The target is an MmcQ/YjbR family DNA-binding protein from Actinomycetes. Its site combines a largely hydrophobic patch of strands with loops bearing aromatic side chains and arginines.

Target sequence: MDLSAGKAGVRSRSPRPCGTAAAGARGYSPFVTTTDDIRRWATALPEVEEVSHFRFKVPVFKVRGRTFLGMGRDETTAVFCVAEQQAADAAQADPSAYESVRRPDARKSFLGLQVELGRVPAERVRNLVEEAWRQQAPKRLAAEYDRHKPV

Starting minibinder, 65 residues: SRRAARKEALLRAFARRPDRRTALRLFDHLAENPDILEPRARRFLLEVSNDYDDPAEMMRDFLAL

Predicted complex (target, then binder):
Amino acid sequence: MDLSAGKAGVRSRSPRPCGTAAAGARGYSPFVTTTDDIRRWATALPEVEEVSHFRFKVPVFKVRGRTFLGMGRDETTAVFCVAEQQAADAAQADPSAYESVRRPDARKSFLGLQVELGRVPAERVRNLVEEAWRQQAPKRLAAEYDRHKPV
Amino acid sequence: SRRAARKEALLRAFARRPDRRTALRLFDHLAENPDILEPRARRFLLEVSNDYDDPAEMMRDFLAL
């Protein structure tokens, strides 16, 4: 499926397993999102920079210097800097897979949506990558991207 | 203990000069000893800290848990 065609219901809903991702192996499920999947989706977006976590060396993705997605230490979770309401809705709908994360200060400022990658279909994670990017990108950049997407 | 003494020294160094270097030294010690952290603190350190640009800000928030 062409990424720029971007319809919900795209024909890739039944993805074939990648060659060595067989049952019983680490990262087995054909629906389990890997770090490589996330990197591929994130770096396809405009102005995305990948950096390493300041100590764990796991990927962190930024747009124009703003973090929009960071991997957890063992890469089974990631935090997506989406809109606060979107994070609240997801966490309410499936608390085993999603959690709203807040700073531990008195204001409890919203930080992002933590996602258990093994519990969420890859198509949903892909959408979260773009939504997090859109939330953090400068509004002009996001508008420019939207104008050049296929209809 | 030796780990406790080092933790205290690193905490004091960060408190005295809360910059990137002192934050990362404290972070490294805590990350090497995750089993002594309460579950909420452990999760913050291991899974949430990646969303901070500034390790000093991250460590300040961690200590406020």

Every structure and binding outcome here comes from prediction rather than experiment. Mutations always name binder residues, and each mutant is built on and compared with the incumbent, the best design so far.

## Mutant 1

Problem: Pro55, in binder helix 4, rests against target Phe54. What does P55Y do?

Solution: It is predicted to be very harmful, and no reliable complex emerges. Tyrosine may be too bulky here, or proline may help shape the helix's start.

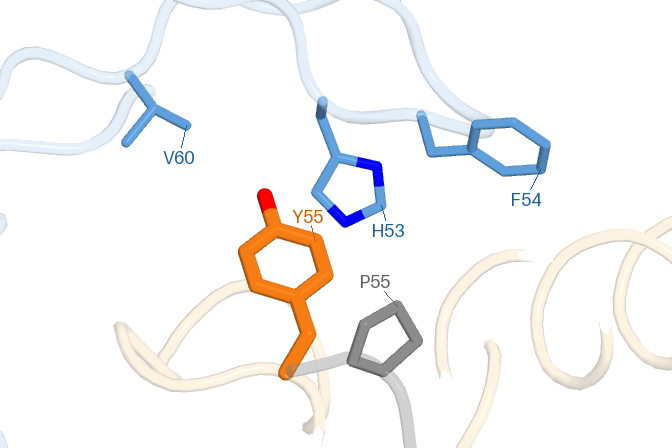
P55Y near target His53, Phe54 and Val60, with the old side chain gray, the new one orange and target residues blue. Here and below, any dashes link polar atoms that lie close in one sampled model; some don't hold up in repeat predictions, and the text doesn't count them.

## Mutant 2

Problem: In binder helix 3, Arg43 salt-bridges target Glu99 and hydrogen-bonds to target Gln114. Binder Leu46 touches target Phe56 and Arg73, bonding backbone to backbone with the latter. How does R43L/L46S fare?

Solution: The pair is predicted to be very harmful, leaving the binder's placement uncertain. Lost charge pairing or lost packing could be responsible.

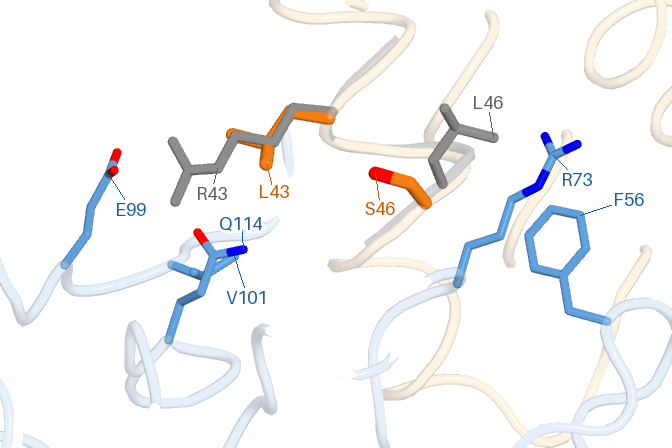
R43L/L46S laid onto the incumbent's pose, near target Phe56, Arg73, Glu99 and Gln114.

## Mutant 3

Problem: Asp28, in binder helix 2, salt-bridges target Arg55, while Ser49, in helix 3, hydrogen-bonds to target His53. What follows from D28E/S49W?

Solution: A very harmful effect is predicted, with no dependable pose. Glutamate keeps the charge, so crowding by tryptophan seems the likelier cause.

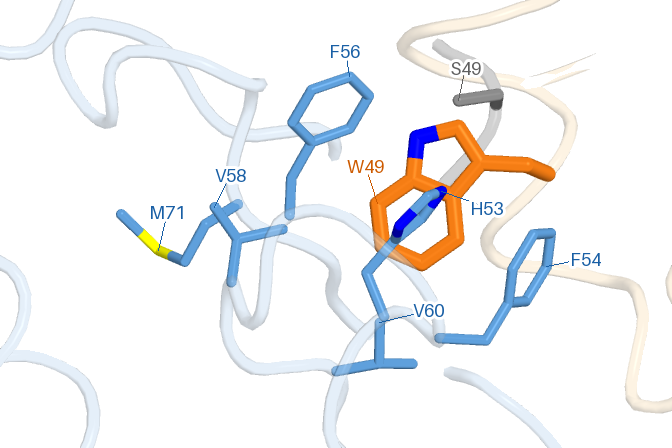
S49W near target His53, Phe54, Phe56 and Met71.

## Mutant 4

Problem: Binder Ser49 bonds to target His53, and binder Asp53, in a loop, pairs with target Lys62. What about S49A/D53R?

Solution: This is predicted to be very harmful, and the interface is unresolved. Alanine lacks the bonding hydroxyl, and arginine may repel the lysine.

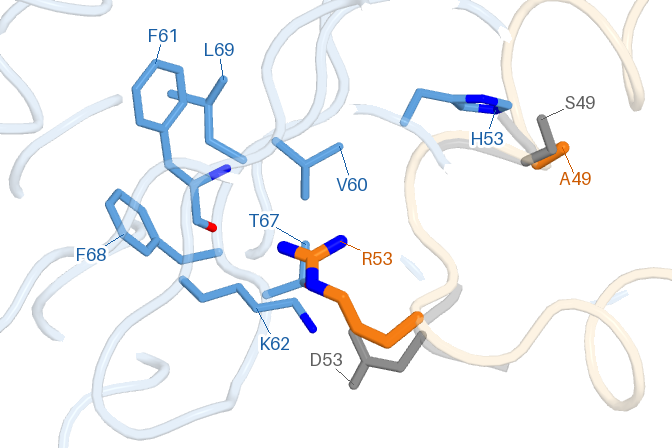
S49A/D53R laid onto the incumbent's pose, near target His53 and Lys62.

## Mutant 5

Problem: Binder Asp28 pairs with target Arg55, and Met58, in helix 4, lies against target Phe54. How does D28W/M58V compare?

Solution: It is predicted to be harmful, with no trustworthy pose. Losing the acid could matter, as could valine's shorter reach.

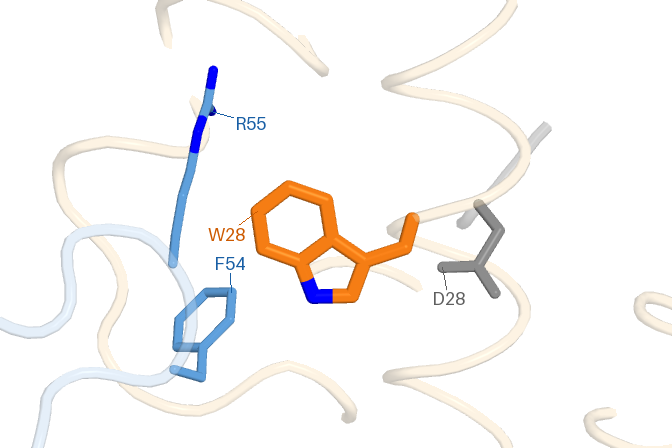
D28W beside target Phe54 and Arg55.

## Mutant 6

Problem: Arg16, in binder helix 1, has no consistent target partner, while binder Leu46 meets target Phe56 and Arg73. What does R16G/L46R do?

Solution: Together they are predicted to be very harmful, and the docking is uncertain. The new arginine may repel target Arg73, and glycine may loosen helix 1.

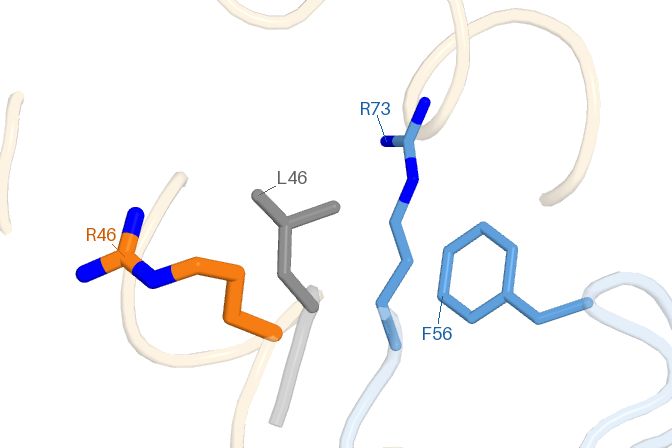
L46R laid onto the incumbent's pose, beside target Phe56 and Arg73.

## Mutant 7

Problem: Phe27, in binder helix 2, nestles against target His53, Phe54, Arg55 and Phe56. Glu47, in helix 3, hydrogen-bonds to target Thr77 and Gln114. What comes of F27G/E47S?

Solution: The mutant is predicted to be very harmful and cannot be placed reliably. Removing the ring probably leaves a gap, though serine may contribute.

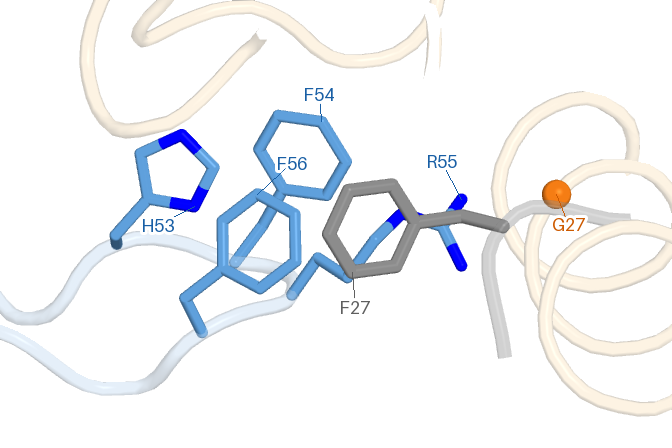
F27G beside target His53, Phe54, Arg55 and Phe56.

## Mutant 8

Problem: Leu11, in binder helix 1, makes no lasting target contact, while binder Glu47 bonds to target Thr77 and Gln114. How does L11T/E47N fare?

Solution: Predicted to be very helpful, it becomes the incumbent. Binder Asn47 sits against target Thr77, binder Thr11 has no steady partner, and binder Arg43 loses its bonds to target Glu99 and Gln114. These contacts do not explain the gain.

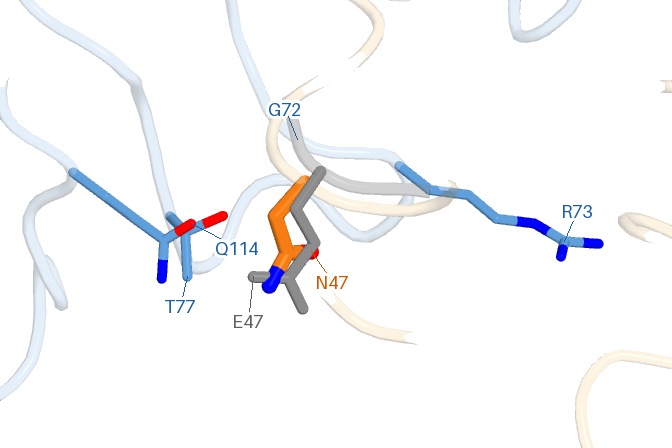
E47N near target Gly72, Arg73, Thr77 and Gln114.

## Mutant 9

Problem: Binder Phe27 lies along the target's His53–Phe56 loop, and Tyr52, in a binder loop, touches target Leu111. What about F27Y/Y52A?

Solution: The change is predicted to be very harmful, yielding no convincing complex. The added hydroxyl may fit poorly, or alanine may leave target Leu111 uncovered.

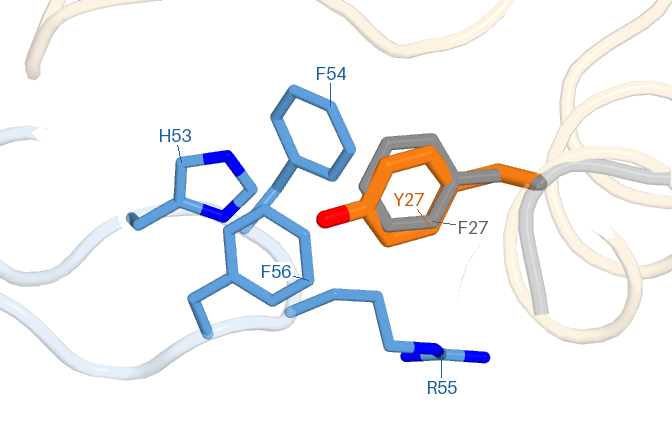
F27Y laid onto the incumbent's pose, beside target His53 through Phe56.

## Mutant 10

Problem: Binder Met58 leans on target Phe54. What does M58F do?

Solution: This single mutation is predicted to be very helpful and is carried forward. Binder Phe58 keeps the same partner, probably offering its ring a broader, more rigid surface. That would also fit the poor showing of the mutant with valine here.

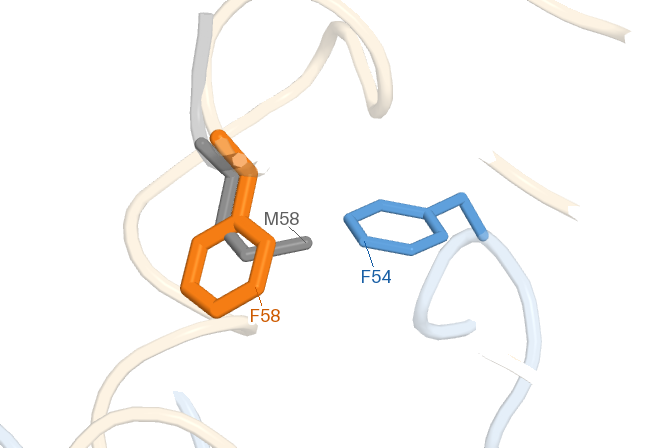
M58F beside target Phe54.

## Mutant 11

Problem: Binder Asn47 and Ser49 hydrogen-bond to target Thr77 and His53, respectively. What follows from N47S/S49V?

Solution: A very harmful result is predicted. The binder shifts: its Ser47 has no steady partner, its Val49 meets target Thr67, Val79 and Cys81, and its Asn50 loses a bond to the target's Met71 backbone. The original polar pair may hold helix 3 in register.

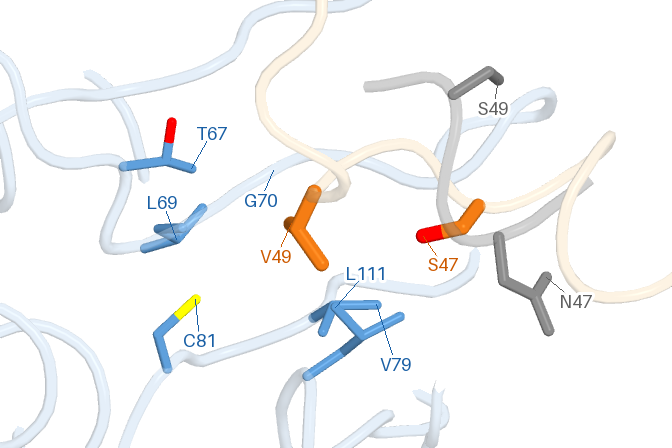
N47S/S49V near target Thr67, Val79 and Cys81, with the old binder laid onto the new pose.

## Mutant 12

Problem: Phe44, in binder helix 3, contacts target Leu111, and Ala64, in helix 4, grazes target Pro104. How does F44R/A64L compare?

Solution: It is predicted to be very harmful. Binder Arg44 meets target Pro104, while binder Leu64 finds no regular partner. Contacts rearrange, and the backbone bond to target Arg73 disappears, suggesting that helix 3 sits less well.

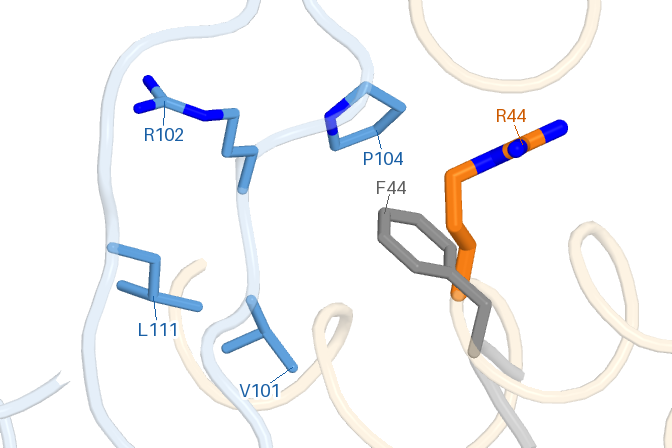
F44R near target Val101, Arg102, Pro104 and Leu111.

## Mutant 13

Problem: Glu57, in binder helix 4, salt-bridges target Arg103, and the binder's terminal Leu65 covers target Pro104. What comes of E57R/L65E?

Solution: The combination is predicted to be very harmful. Binder Arg57 has no stable contact, and binder Glu65 only brushes target Ala106. Binder Asp51 now pairs with target Arg103, apparently without making up for the lost contacts.

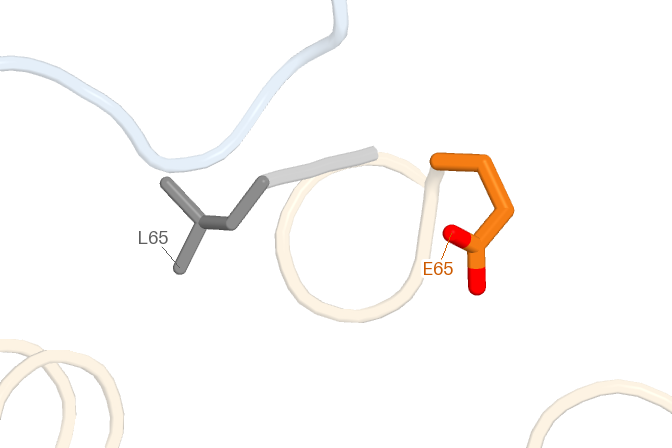
L65E with the old binder laid onto the new pose and no target residue near enough to draw.

## Mutant 14

Problem: In helix 3, binder Leu46 touches target Arg73 and bonds to its backbone, while binder Asp51 lies against target Val79. What does L46E/D51M do?

Solution: The pair is predicted to be helpful and joins the incumbent. Binder Glu46 keeps those contacts and adds a salt bridge to target Arg73. Binder Met51 spreads across target Thr67, Val79, Cys81 and Leu111, a mostly nonpolar patch likely to suit it better than an acid. Either mutation could supply the gain.

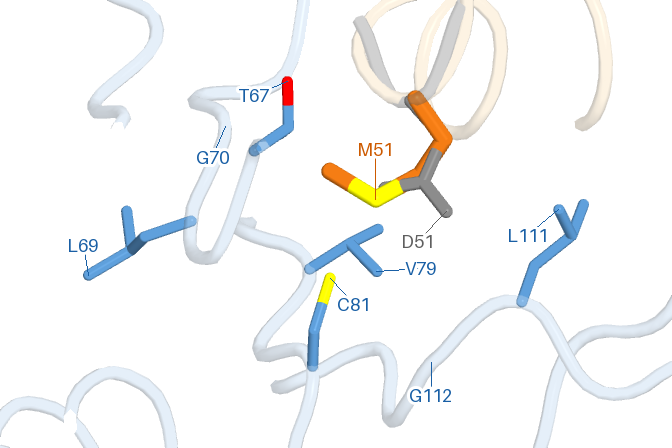
D51M near target Thr67, Val79, Cys81 and Leu111.

## Mutant 15

Problem: Leu24, in binder helix 2, touches target Phe54 and Arg55. Asp61, in helix 4, salt-bridges target Arg103 and contacts target Pro104. What about L24K/D61P?

Solution: It is predicted to be harmless, about level with the incumbent, which stays. Binder Lys24 and Pro61 still meet target Phe54 and Pro104, respectively. The bridges to target Arg103 vanish, perhaps offset by one between binder Glu32 and target Arg55.

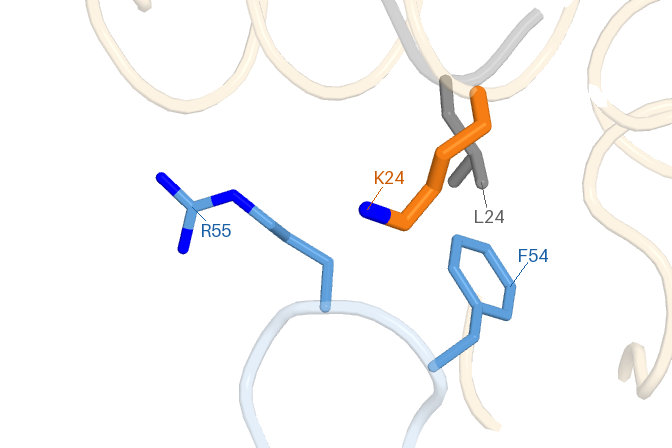
L24K beside target Phe54 and Arg55.

## Mutant 16

Problem: Binder Leu24 rests on target Phe54 and Arg55. How does L24W fare?

Solution: Tryptophan is predicted to be harmful. It keeps both partners, but binder Ser49 loses touch with target Phe54, so the bulky ring may nudge that loop.

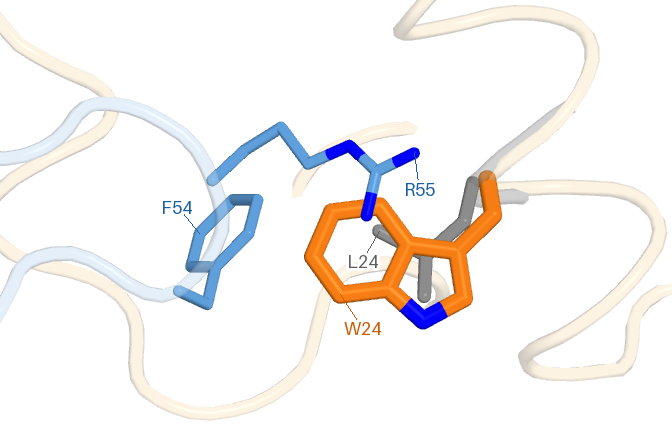
L24W beside target Phe54 and Arg55.

## What the target wants

The best design carries L11T/L46E/E47N/D51M/M58F and is predicted to be far better than the start, with a confidently modelled interface.

Final sequence: SRRAARKEALTRAFARRPDRRTALRLFDHLAENPDILEPRARRFLENVSNMYDDPAEFMRDFLAL

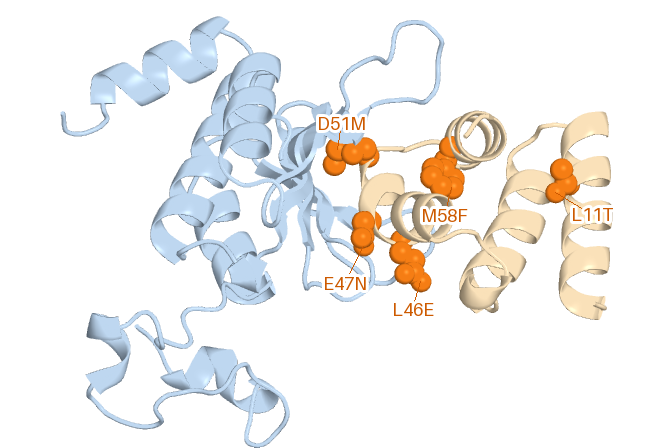
The final complex, with the target pale blue, the binder pale orange and side chains that differ from the start as orange spheres.

The predictions favor phenylalanines at binder positions 27 and 58 against the target's Phe54 loop, flanked by binder Leu24 and Pro55. Only the gain at 58 is isolated by a single mutation.

Along binder helix 3, they favor compact polar residues: Asn47 for target Thr77, Ser49 for target His53, and Asn50 for the target's Gly70–Met71 backbone. Binder Met51 and Tyr52 cover the hydrophobic strands. Acids at binder positions 28, 46 and 53 complement target Arg55, Arg73 and Lys62, while the bridges to target Arg103 appear replaceable.

The predictions disfavor tryptophan at binder position 24 and tyrosine at 55. With less certainty, since these mutations come in pairs, they also discourage replacing binder Phe27 or Ser49, or putting arginine at binder positions 44, 46, 53 or 57, facing this positively charged site.